Reading a nanobody interface on HxsD, one candidate at a time

The target here is HxsD, a His-Xaa-Ser system protein from Bartonella, and the binder is a nanobody of 118 residues. No laboratory measurement supports what follows: the structures and the affinity outcomes alike were computed. Whether any of these designs really binds is unknown. Residues are numbered sequentially along each chain, not by an antibody scheme.

Target sequence: MSNRVILEFDCVVYSSTAIQKAAYRAMNFMLVHIDLNEEKIICICEPTSDADNDQFEKAIQEFKKDVLDYSLREKIRDETTPIRNLILGIAFSKTGAGSE

Starting nanobody: EVQLQESGGGLVQAGGSLRLSCAASGSPISRYTTGWYRQAPGKQREVVAVITRSGSIYYVDSVKGRFTISRDNAKNTVYLQMNSLKPEDTAVYYCNVQDSDNIFDTEWGKGTLVTVSS

Backbone model:
């Protein structure tokens, strides 16, 4: 009797985009059904026919790690965007290419 | 160790209603993510509805608007209200709990048969 694993992620901490990327990487060993509500993302994980129990457990652990990794990369990118825009504005002004 | 007992299955005509109960003992039901699953003859077991430890709810598309999952922590019981039943809802319905801290530590009930006649 194969088991499905239910995971829940807080939308404040994790993004659906990060979860989709992680699910895509896990597709060889499990299929992830993603359901969004206002505050939570529910993932229903089922093993593929090719996955044994050890492979499925490893895929779950890698999925959780990947969700964290992709979410952190997004947060770092978002936090640096205002500084990058300021730097580009200064450089653009010094070249005389624009009004700023 | 948590133990689960399903009840409320039976024979009902299409368009009718049933309420399934999953009574837990040995541990508080509020500790777990609880799901209702069903297995029709010749098919794989499929998820029907889930209520997470935090109270988030999922339904498979085929039952949305017809089925309602709920949890009563005081009675240590999870319910599945099934309305507007169709012959395709005929299956053995199982309750399952998953520990949020040990996601591979799950327990299943023995199942309750639901038969929907046309």
């Amino acid at each position: 009797m194969s088991n499905r694993v239910i995971l829940e992620f807080d939308c404040v901490v994790y993004s659906s985009t990060a979860i989709q990327k992680a699910a895509y990487r896990a597709m060889n060993f499990m299929l992830v059904h993603i359901d969004l509500n206002e505050e939570k993302i529910i993932c229903i994980c089922e093993p593929t026919s090719d996955a044994d129990n050890d492979q499925f457990e490893k895929a779950i652990q890698e999925f959780k790690k990947d969700v964290l990794d992709y979410s952190l990369r997004e947060k770092i990118r978002d936090e640096t965007t205002p500084i990058r825009n300021l730097i580009l504005g200064i450089a653009f002004s010094k070249t005389g290419a624009g009004s700023e | 160790e948590v133990q689960l007992q399903e009840s409320g299955g039976g024979l009902v005509q299409a368009g009718g209603s049933l309420r399934l109960s999953c009574a837990a003992s040995g541990s508080p039901i509020s500790r777990y993510t609880t799901g209702w699953y069903r297995q029709a003859p010749g098919k794989q077991r499929e998820v029907v509805a889930v209520i997470t430890r935090s109270g988030s709810i999922y339904y498979v598309d085929s039952v949305k608007g017809r089925f309602t999952i709920s949890r009563d922590n005081a009675k240590n019981t999870v319910y599945l209200q099934m309305n507007s039943l169709k012959p395709e809802d005929t299956a053995v319905y199982y309750c399952n709990v998953q520990d949020s801290d040990n996601i591979f530590d799950t327990e299943w009930g023995k199942g309750t048969l639901v038969t929907v006649s046309s």

In its modelled pose, the starting nanobody sat across two neighboring target strands and the edge of a helix. Binder F104 packed on target V5, E57 and I60, while I103 packed on V5 and L7. Q98 used its side chain to hydrogen-bond the backbone of target I6. From CDR2, T52, S54 and S56 all hydrogen-bonded to target E8, and Y58 packed on D35 and I44. T33 and V50 packed on I6. Around the edge, framework residues V47, R45 and W108 touched I44, R4 and M1. Each candidate below changed a few residues at once and was compared with the parent, the best design so far.

The first candidate carried the mutations S54G, I57V and I103N. Its predicted affinity decreased greatly, and the model could not place it on the target with confidence. In the parent, S54 hydrogen-bonded to E8, I57 made only light contact with D35, N37 and I42, and I103 packed on V5 and L7. A likely factor is the polar asparagine at 103, poorly suited to those greasy neighbors, but the three changes were not separated.

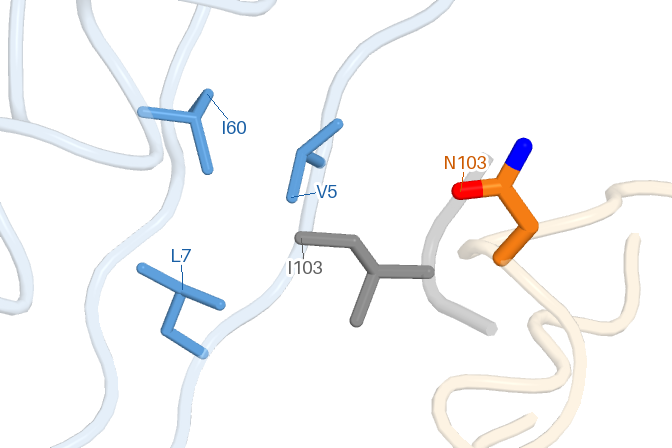
I103N near target residues V5, L7 and I60, laid onto the parent's pose, with the old side chain gray, the new one orange and the target blue. Here and below, any dashes link polar atoms that lie close in one sampled model; the text counts only contacts that most of the models share.

Next came I57V, Q98L and F104I, on the same parent. Together they were predicted to be strongly deleterious, again with no trustworthy placement. Q98 had hydrogen-bonded the backbone of I6, and F104 had packed on V5, E57 and I60. Leucine cannot make a side-chain hydrogen bond, which may be part of the reason.

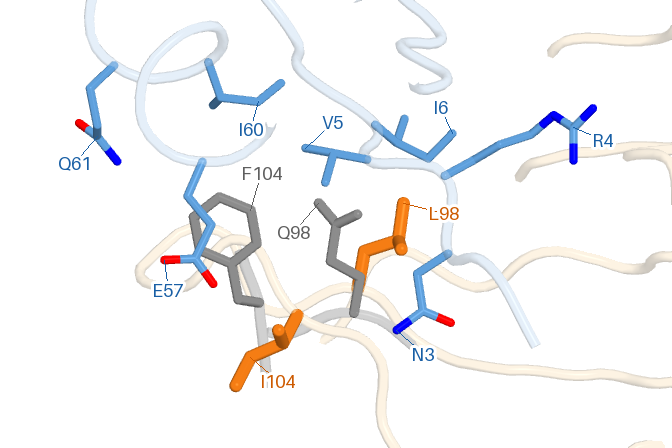
Q98L and F104I laid onto the parent's pose, near target residues R4, V5, I6, E57 and I60.

The third candidate combined S56D, Q98R and F104L. Predicted affinity decreased sharply, and the binding pose was uncertain. S56 had hydrogen-bonded to target E8 and packed on K40 and I42. Aspartate would bring a negative charge close to the negative E8, a plausible source of trouble, though the changes at 98 and 104 could matter as much.

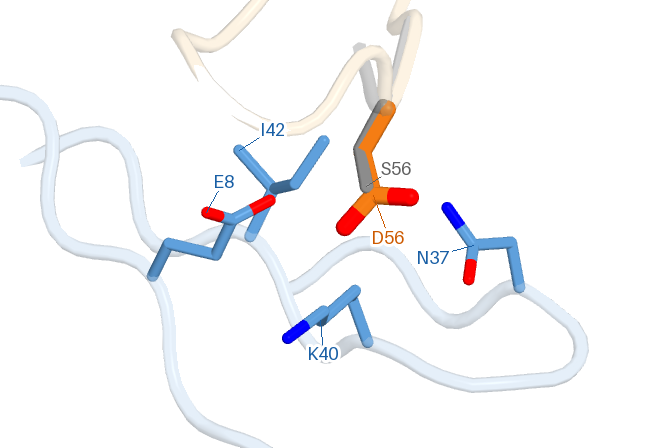
S56D laid onto the parent's pose, near target residues E8, N37, K40 and I42.

T33F, S54K and F104N were tried together next. This set, too, was predicted to be highly deleterious, without a reliable pose. The parent's T33 packed on I6, S54 hydrogen-bonded to E8, and F104 filled the space by V5, E57 and I60. Asparagine is smaller and more polar than phenylalanine, so lost hydrophobic packing probably contributed.

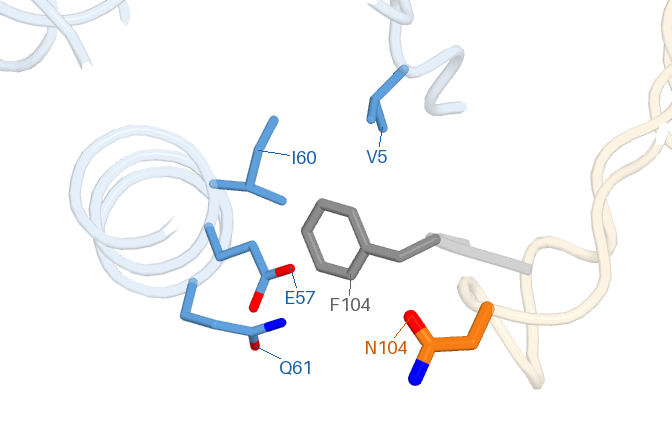
F104N laid onto the parent's pose, near target residues V5, E57, I60 and Q61.

Another candidate held V50M, Y58K and Q98F. A large drop in predicted affinity followed, and the model was unsure where the binder sat. V50 had packed on I6, Y58 on D35 and I44, and Q98 had bonded to the I6 backbone. Lysine's positive charge might have suited D35, but it lacks tyrosine's aromatic ring, and phenylalanine lacks glutamine's hydrogen-bonding group. Either loss could be involved.

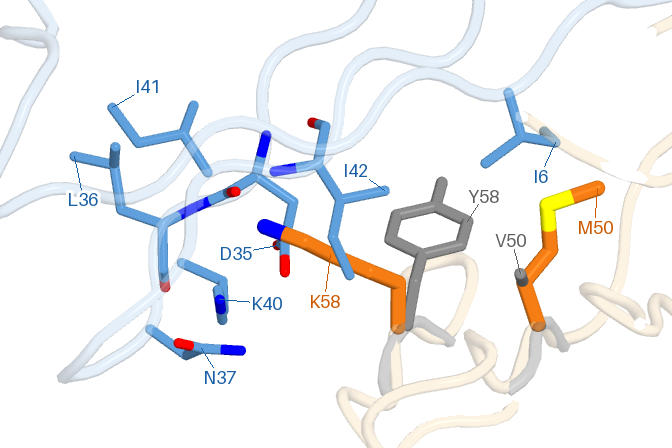
Y58K and V50M laid onto the parent's pose, near target residues I6, D35, N37, K40 and I42.

The following candidate had two mutations, Y58N and F104L. Predicted affinity fell heavily, and no dependable pose emerged. Y58 had covered D35 and I44, and F104 had covered V5, E57 and I60. Both replacements are smaller and remove an aromatic ring, which probably cost packing; the pair does not show which one mattered more.

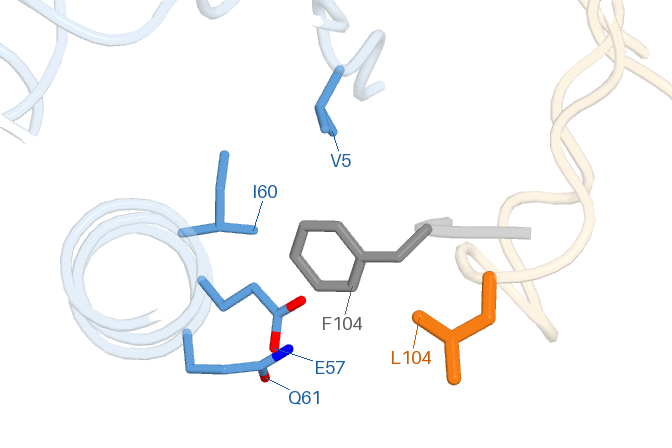
F104L laid onto the parent's pose, near target residues V5, E57, I60 and Q61.

R53S and S56G came next. The pair was predicted to be beneficial, and this candidate became the new parent. Residue 53 had no steady target contact before or after. At 56, the serine's hydrogen bond to E8 and its packing on K40 and I42 gave way to a light touch on E8 and I42. Y58 now packed on I42, while T52 lost its packing there and W108 lost M1. These contacts do not clearly explain the gain.

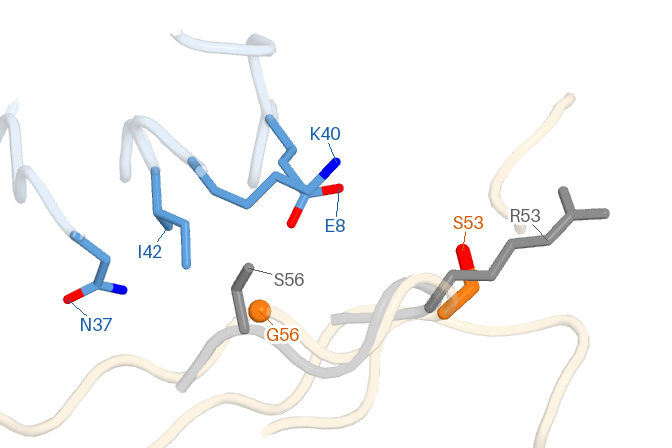
S56G and R53S near target residues E8, N37, K40 and I42.

On that new parent, I57L, I103P and T106E were introduced. Their combined effect was predicted to be neutral, so the parent stayed. L57 gained a hydrogen bond from its backbone to N37, P103 still packed on V5, and E106 packed on and hydrogen-bonded to S2, where T106 had only brushed N3. Q98, however, bonded to the backbone of R4 and no longer packed on I6. Gains and losses may have offset one another.

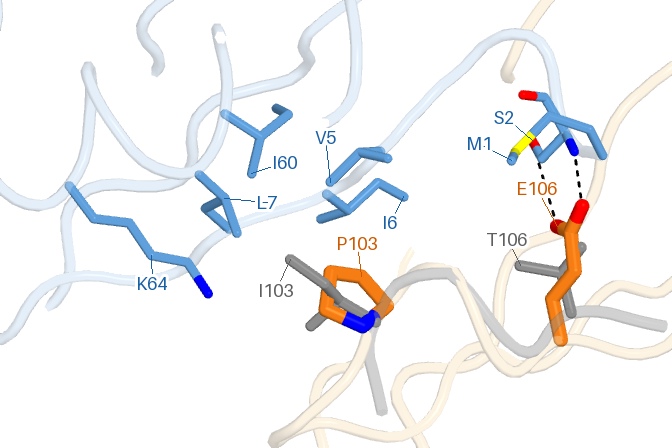
I103P and T106E near target residues M1, S2, V5, I6 and L7.

The next candidate kept I57L and I103P but paired them with V50I, leaving T106 alone. Predicted affinity increased, making this the parent. I50 packed on I6 as V50 had, L57 made the backbone hydrogen bond to N37, P103 stayed on V5, and F104 added F56 to its contacts. The larger isoleucine may fill the space by I6 a little better, but the three changes arrived together.

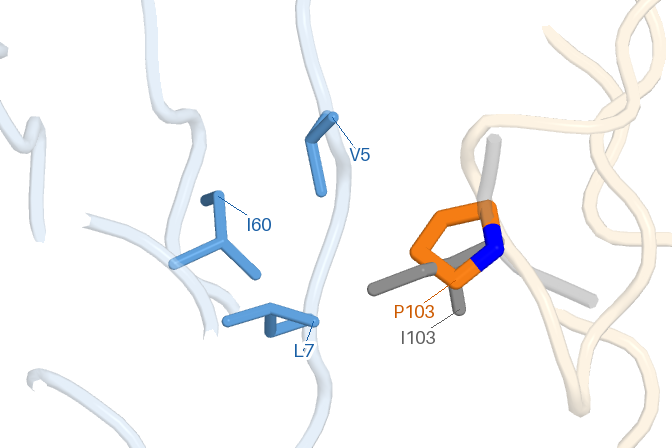
I103P near target residues V5, L7 and I60.

L57I and Q98Y followed. The result was a steep decrease in predicted affinity and no credible pose. L57 had held N37 through its backbone, and Q98 had bonded to the backbones of R4 and I6. Isoleucine at 57 had already been present in earlier parents, so suspicion falls on the bulky tyrosine at 98, though this candidate alone cannot prove it.

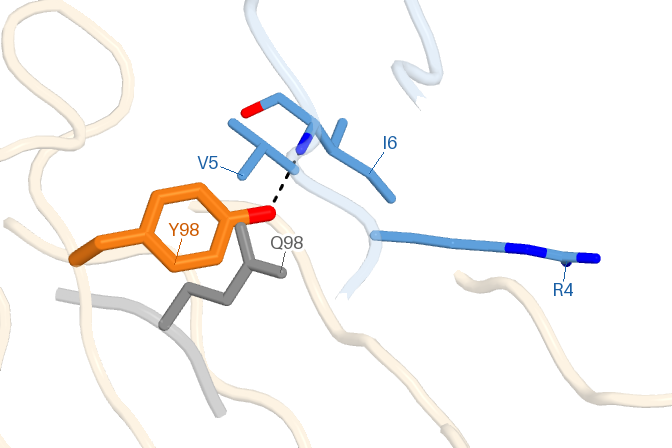
Q98Y near target residues R4, V5 and I6.

Y58L, P103K and F104S were then combined. They were predicted to be severely deleterious, and the pose was lost. In the parent, Y58 packed on H33, D35, I42 and I44, P103 on V5, and F104 on V5, F56, E57 and I60. Serine is small and polar, so it would be expected to leave that last hydrophobic patch poorly filled.

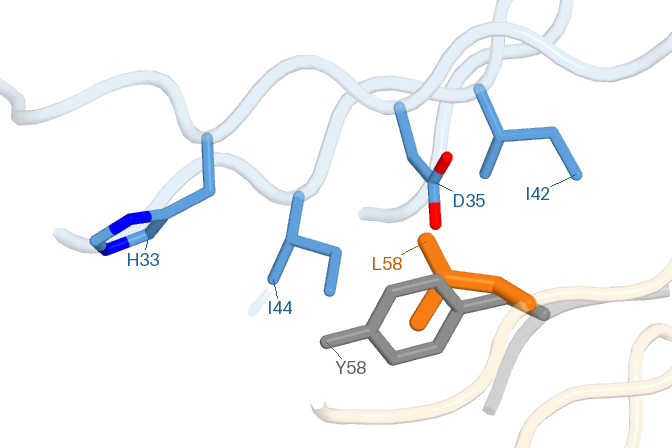
Y58L near target residues H33, D35, I42 and I44.

The set T33A, L57V and Y58W was next. Predicted affinity decreased by a large margin, although this time the pose was readable. A33 lost contact with I6, V57 kept its backbone hydrogen bond to N37, and W58 still packed on D35, I42 and I44 but not H33. R45 and V47 also lost contacts with R4 and I44. Alanine's smaller side chain probably explains the gap at I6, but not necessarily the whole drop.

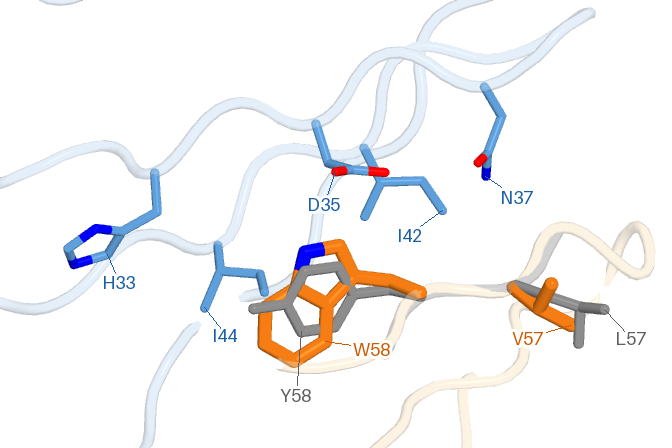
Y58W and L57V near target residues H33, D35, N37, I42 and I44.

S54D, L57Q and F104N made up another candidate. It was predicted to be far weaker, and it settled in a different pose. D54 and Q57 had no steady contact with the target, while N104 left the V5, F56, E57 and I60 patch to pack on E8 and hydrogen-bond its backbone. Negative D54 would be expected to sit badly beside negative E8, which may have helped shift the binder.

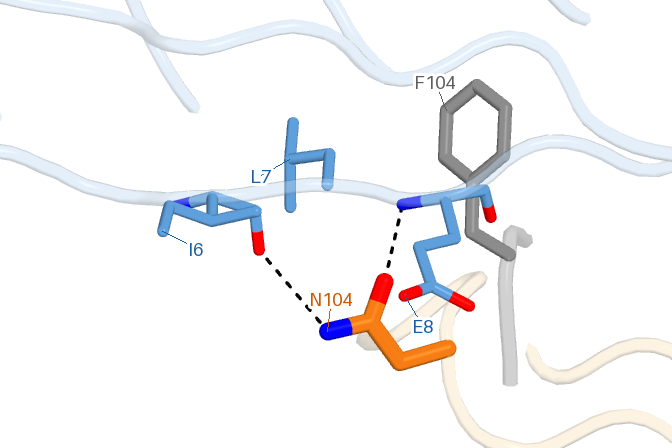
F104N near target residues I6, L7 and E8, with the old binder laid onto the new pose.

I50L, G56P and Y58V were tested together. The combination was predicted to be markedly deleterious. L50 packed on I6 and also I44, and P56 packed on N37 and K40, so contacts were not simply lost. V58, though, reached only D35 and I42, giving up H33 and I44. Valine's smaller size is a reasonable explanation for that narrower coverage.

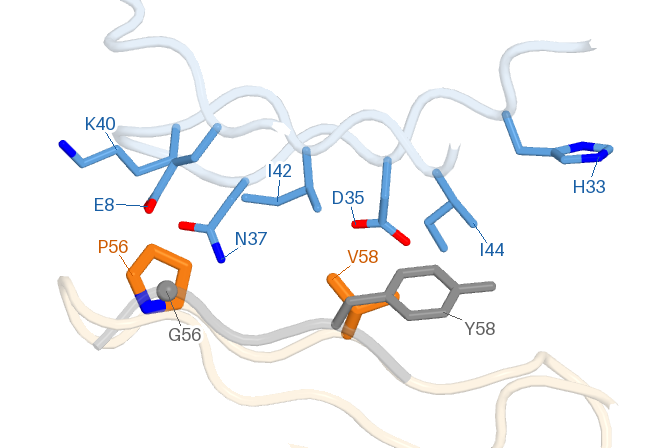
Y58V and G56P near target residues E8, H33, D35, N37, K40, I42 and I44.

T33I, S100T and T106E came next. Predicted affinity increased, and the parent was replaced. I33 packed on I6 as T33 had, and residue 100 had no steady target contact either way. E106 formed a salt bridge with R4, which also gained hydrogen bonds from Y37 and N96 and packing from Y37, while R45 lost its backbone bond there. The pairing of opposite charges at 106 is a likely contributor.

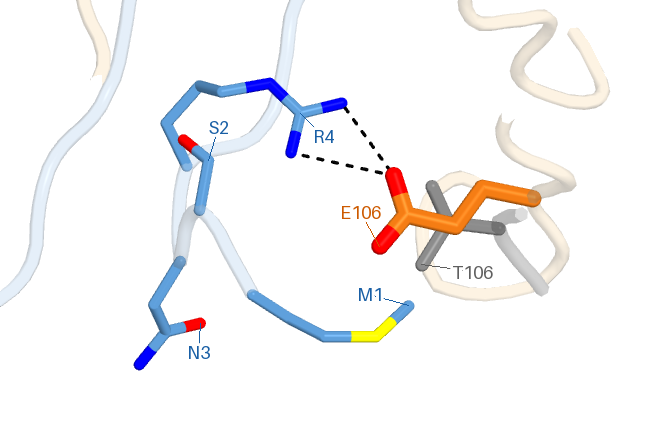
T106E near target residues M1, S2, N3 and R4.

G56D and F104K were placed on this parent. Predicted affinity decreased greatly. D56 packed on N37 and K40 but lay close to the like-charged E39. K104 made a salt bridge with E57, yet contact with V5, F56 and I60 was gone. One charge pair probably did not make up for that lost hydrophobic packing. S54 also lost its bond to E8.

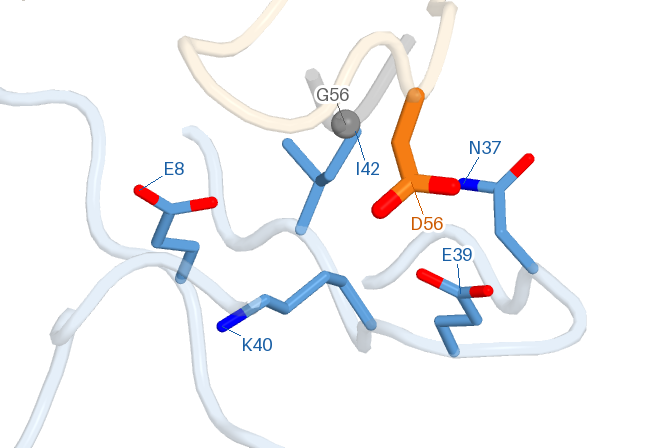
G56D near target residues E8, N37, E39, K40 and I42.

Y58W, P103T and E106S formed the next candidate. It was predicted to be strongly deleterious, leaving the parent in place. W58 kept D35, I42 and I44 but lost H33, and T103 still packed on V5. S106 had no steady contact, and the R4 bonds from Y37 and N96 disappeared. Serine carries no charge to pair with R4, which likely accounts for the lost salt bridge.

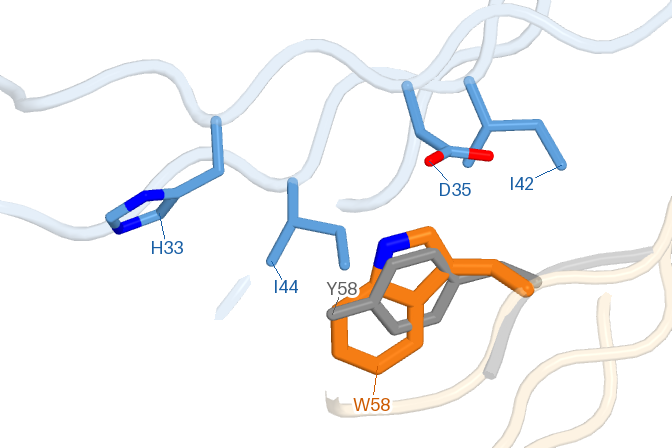
Y58W near target residues H33, D35, I42 and I44.

The best design was therefore the one that introduced T33I, S100T and T106E on top of the earlier accepted changes. Its predicted affinity was far above that of the starting nanobody, and its modelled interface was confident.

Final nanobody: EVQLQESGGGLVQAGGSLRLSCAASGSPISRYITGWYRQAPGKQREVVAIITSSGGLYYVDSVKGRFTISRDNAKNTVYLQMNSLKPEDTAVYYCNVQDTDNPFDEEWGKGTLVTVSS

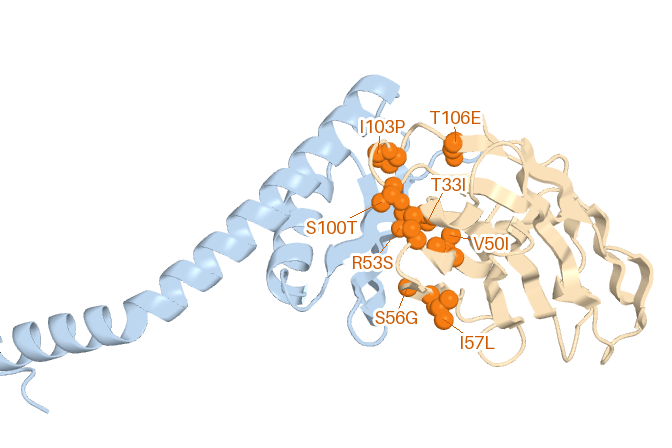
The whole final complex, with the target pale blue, the binder pale orange and the side chains that differ from the start shown as orange spheres.

What does this target want from a binder? The predictions favor a large aromatic at 104 against V5, F56, E57 and I60: every replacement tried for F104, whether aliphatic, polar or charged, came in a candidate that fared far worse. They also favor tyrosine at 58, over H33, D35, I42 and I44, where even tryptophan appeared only in losing sets. Q98 looks worth keeping for its side-chain bond to the I6 backbone. Because these changes always came with others, the case for each position is strong but not isolated.

Around that core, isoleucine at 33 and 50 suits I6, and proline at 103 suits V5. Leucine at 57 allows a backbone bond to N37, though valine allowed it too. Near E8, the predictions favor keeping T52 and S54 and having a small glycine at 56; aspartate at 54 or 56 is best avoided. At 106, a negative glutamate can pair with R4, although its benefit depended on the accompanying mutations.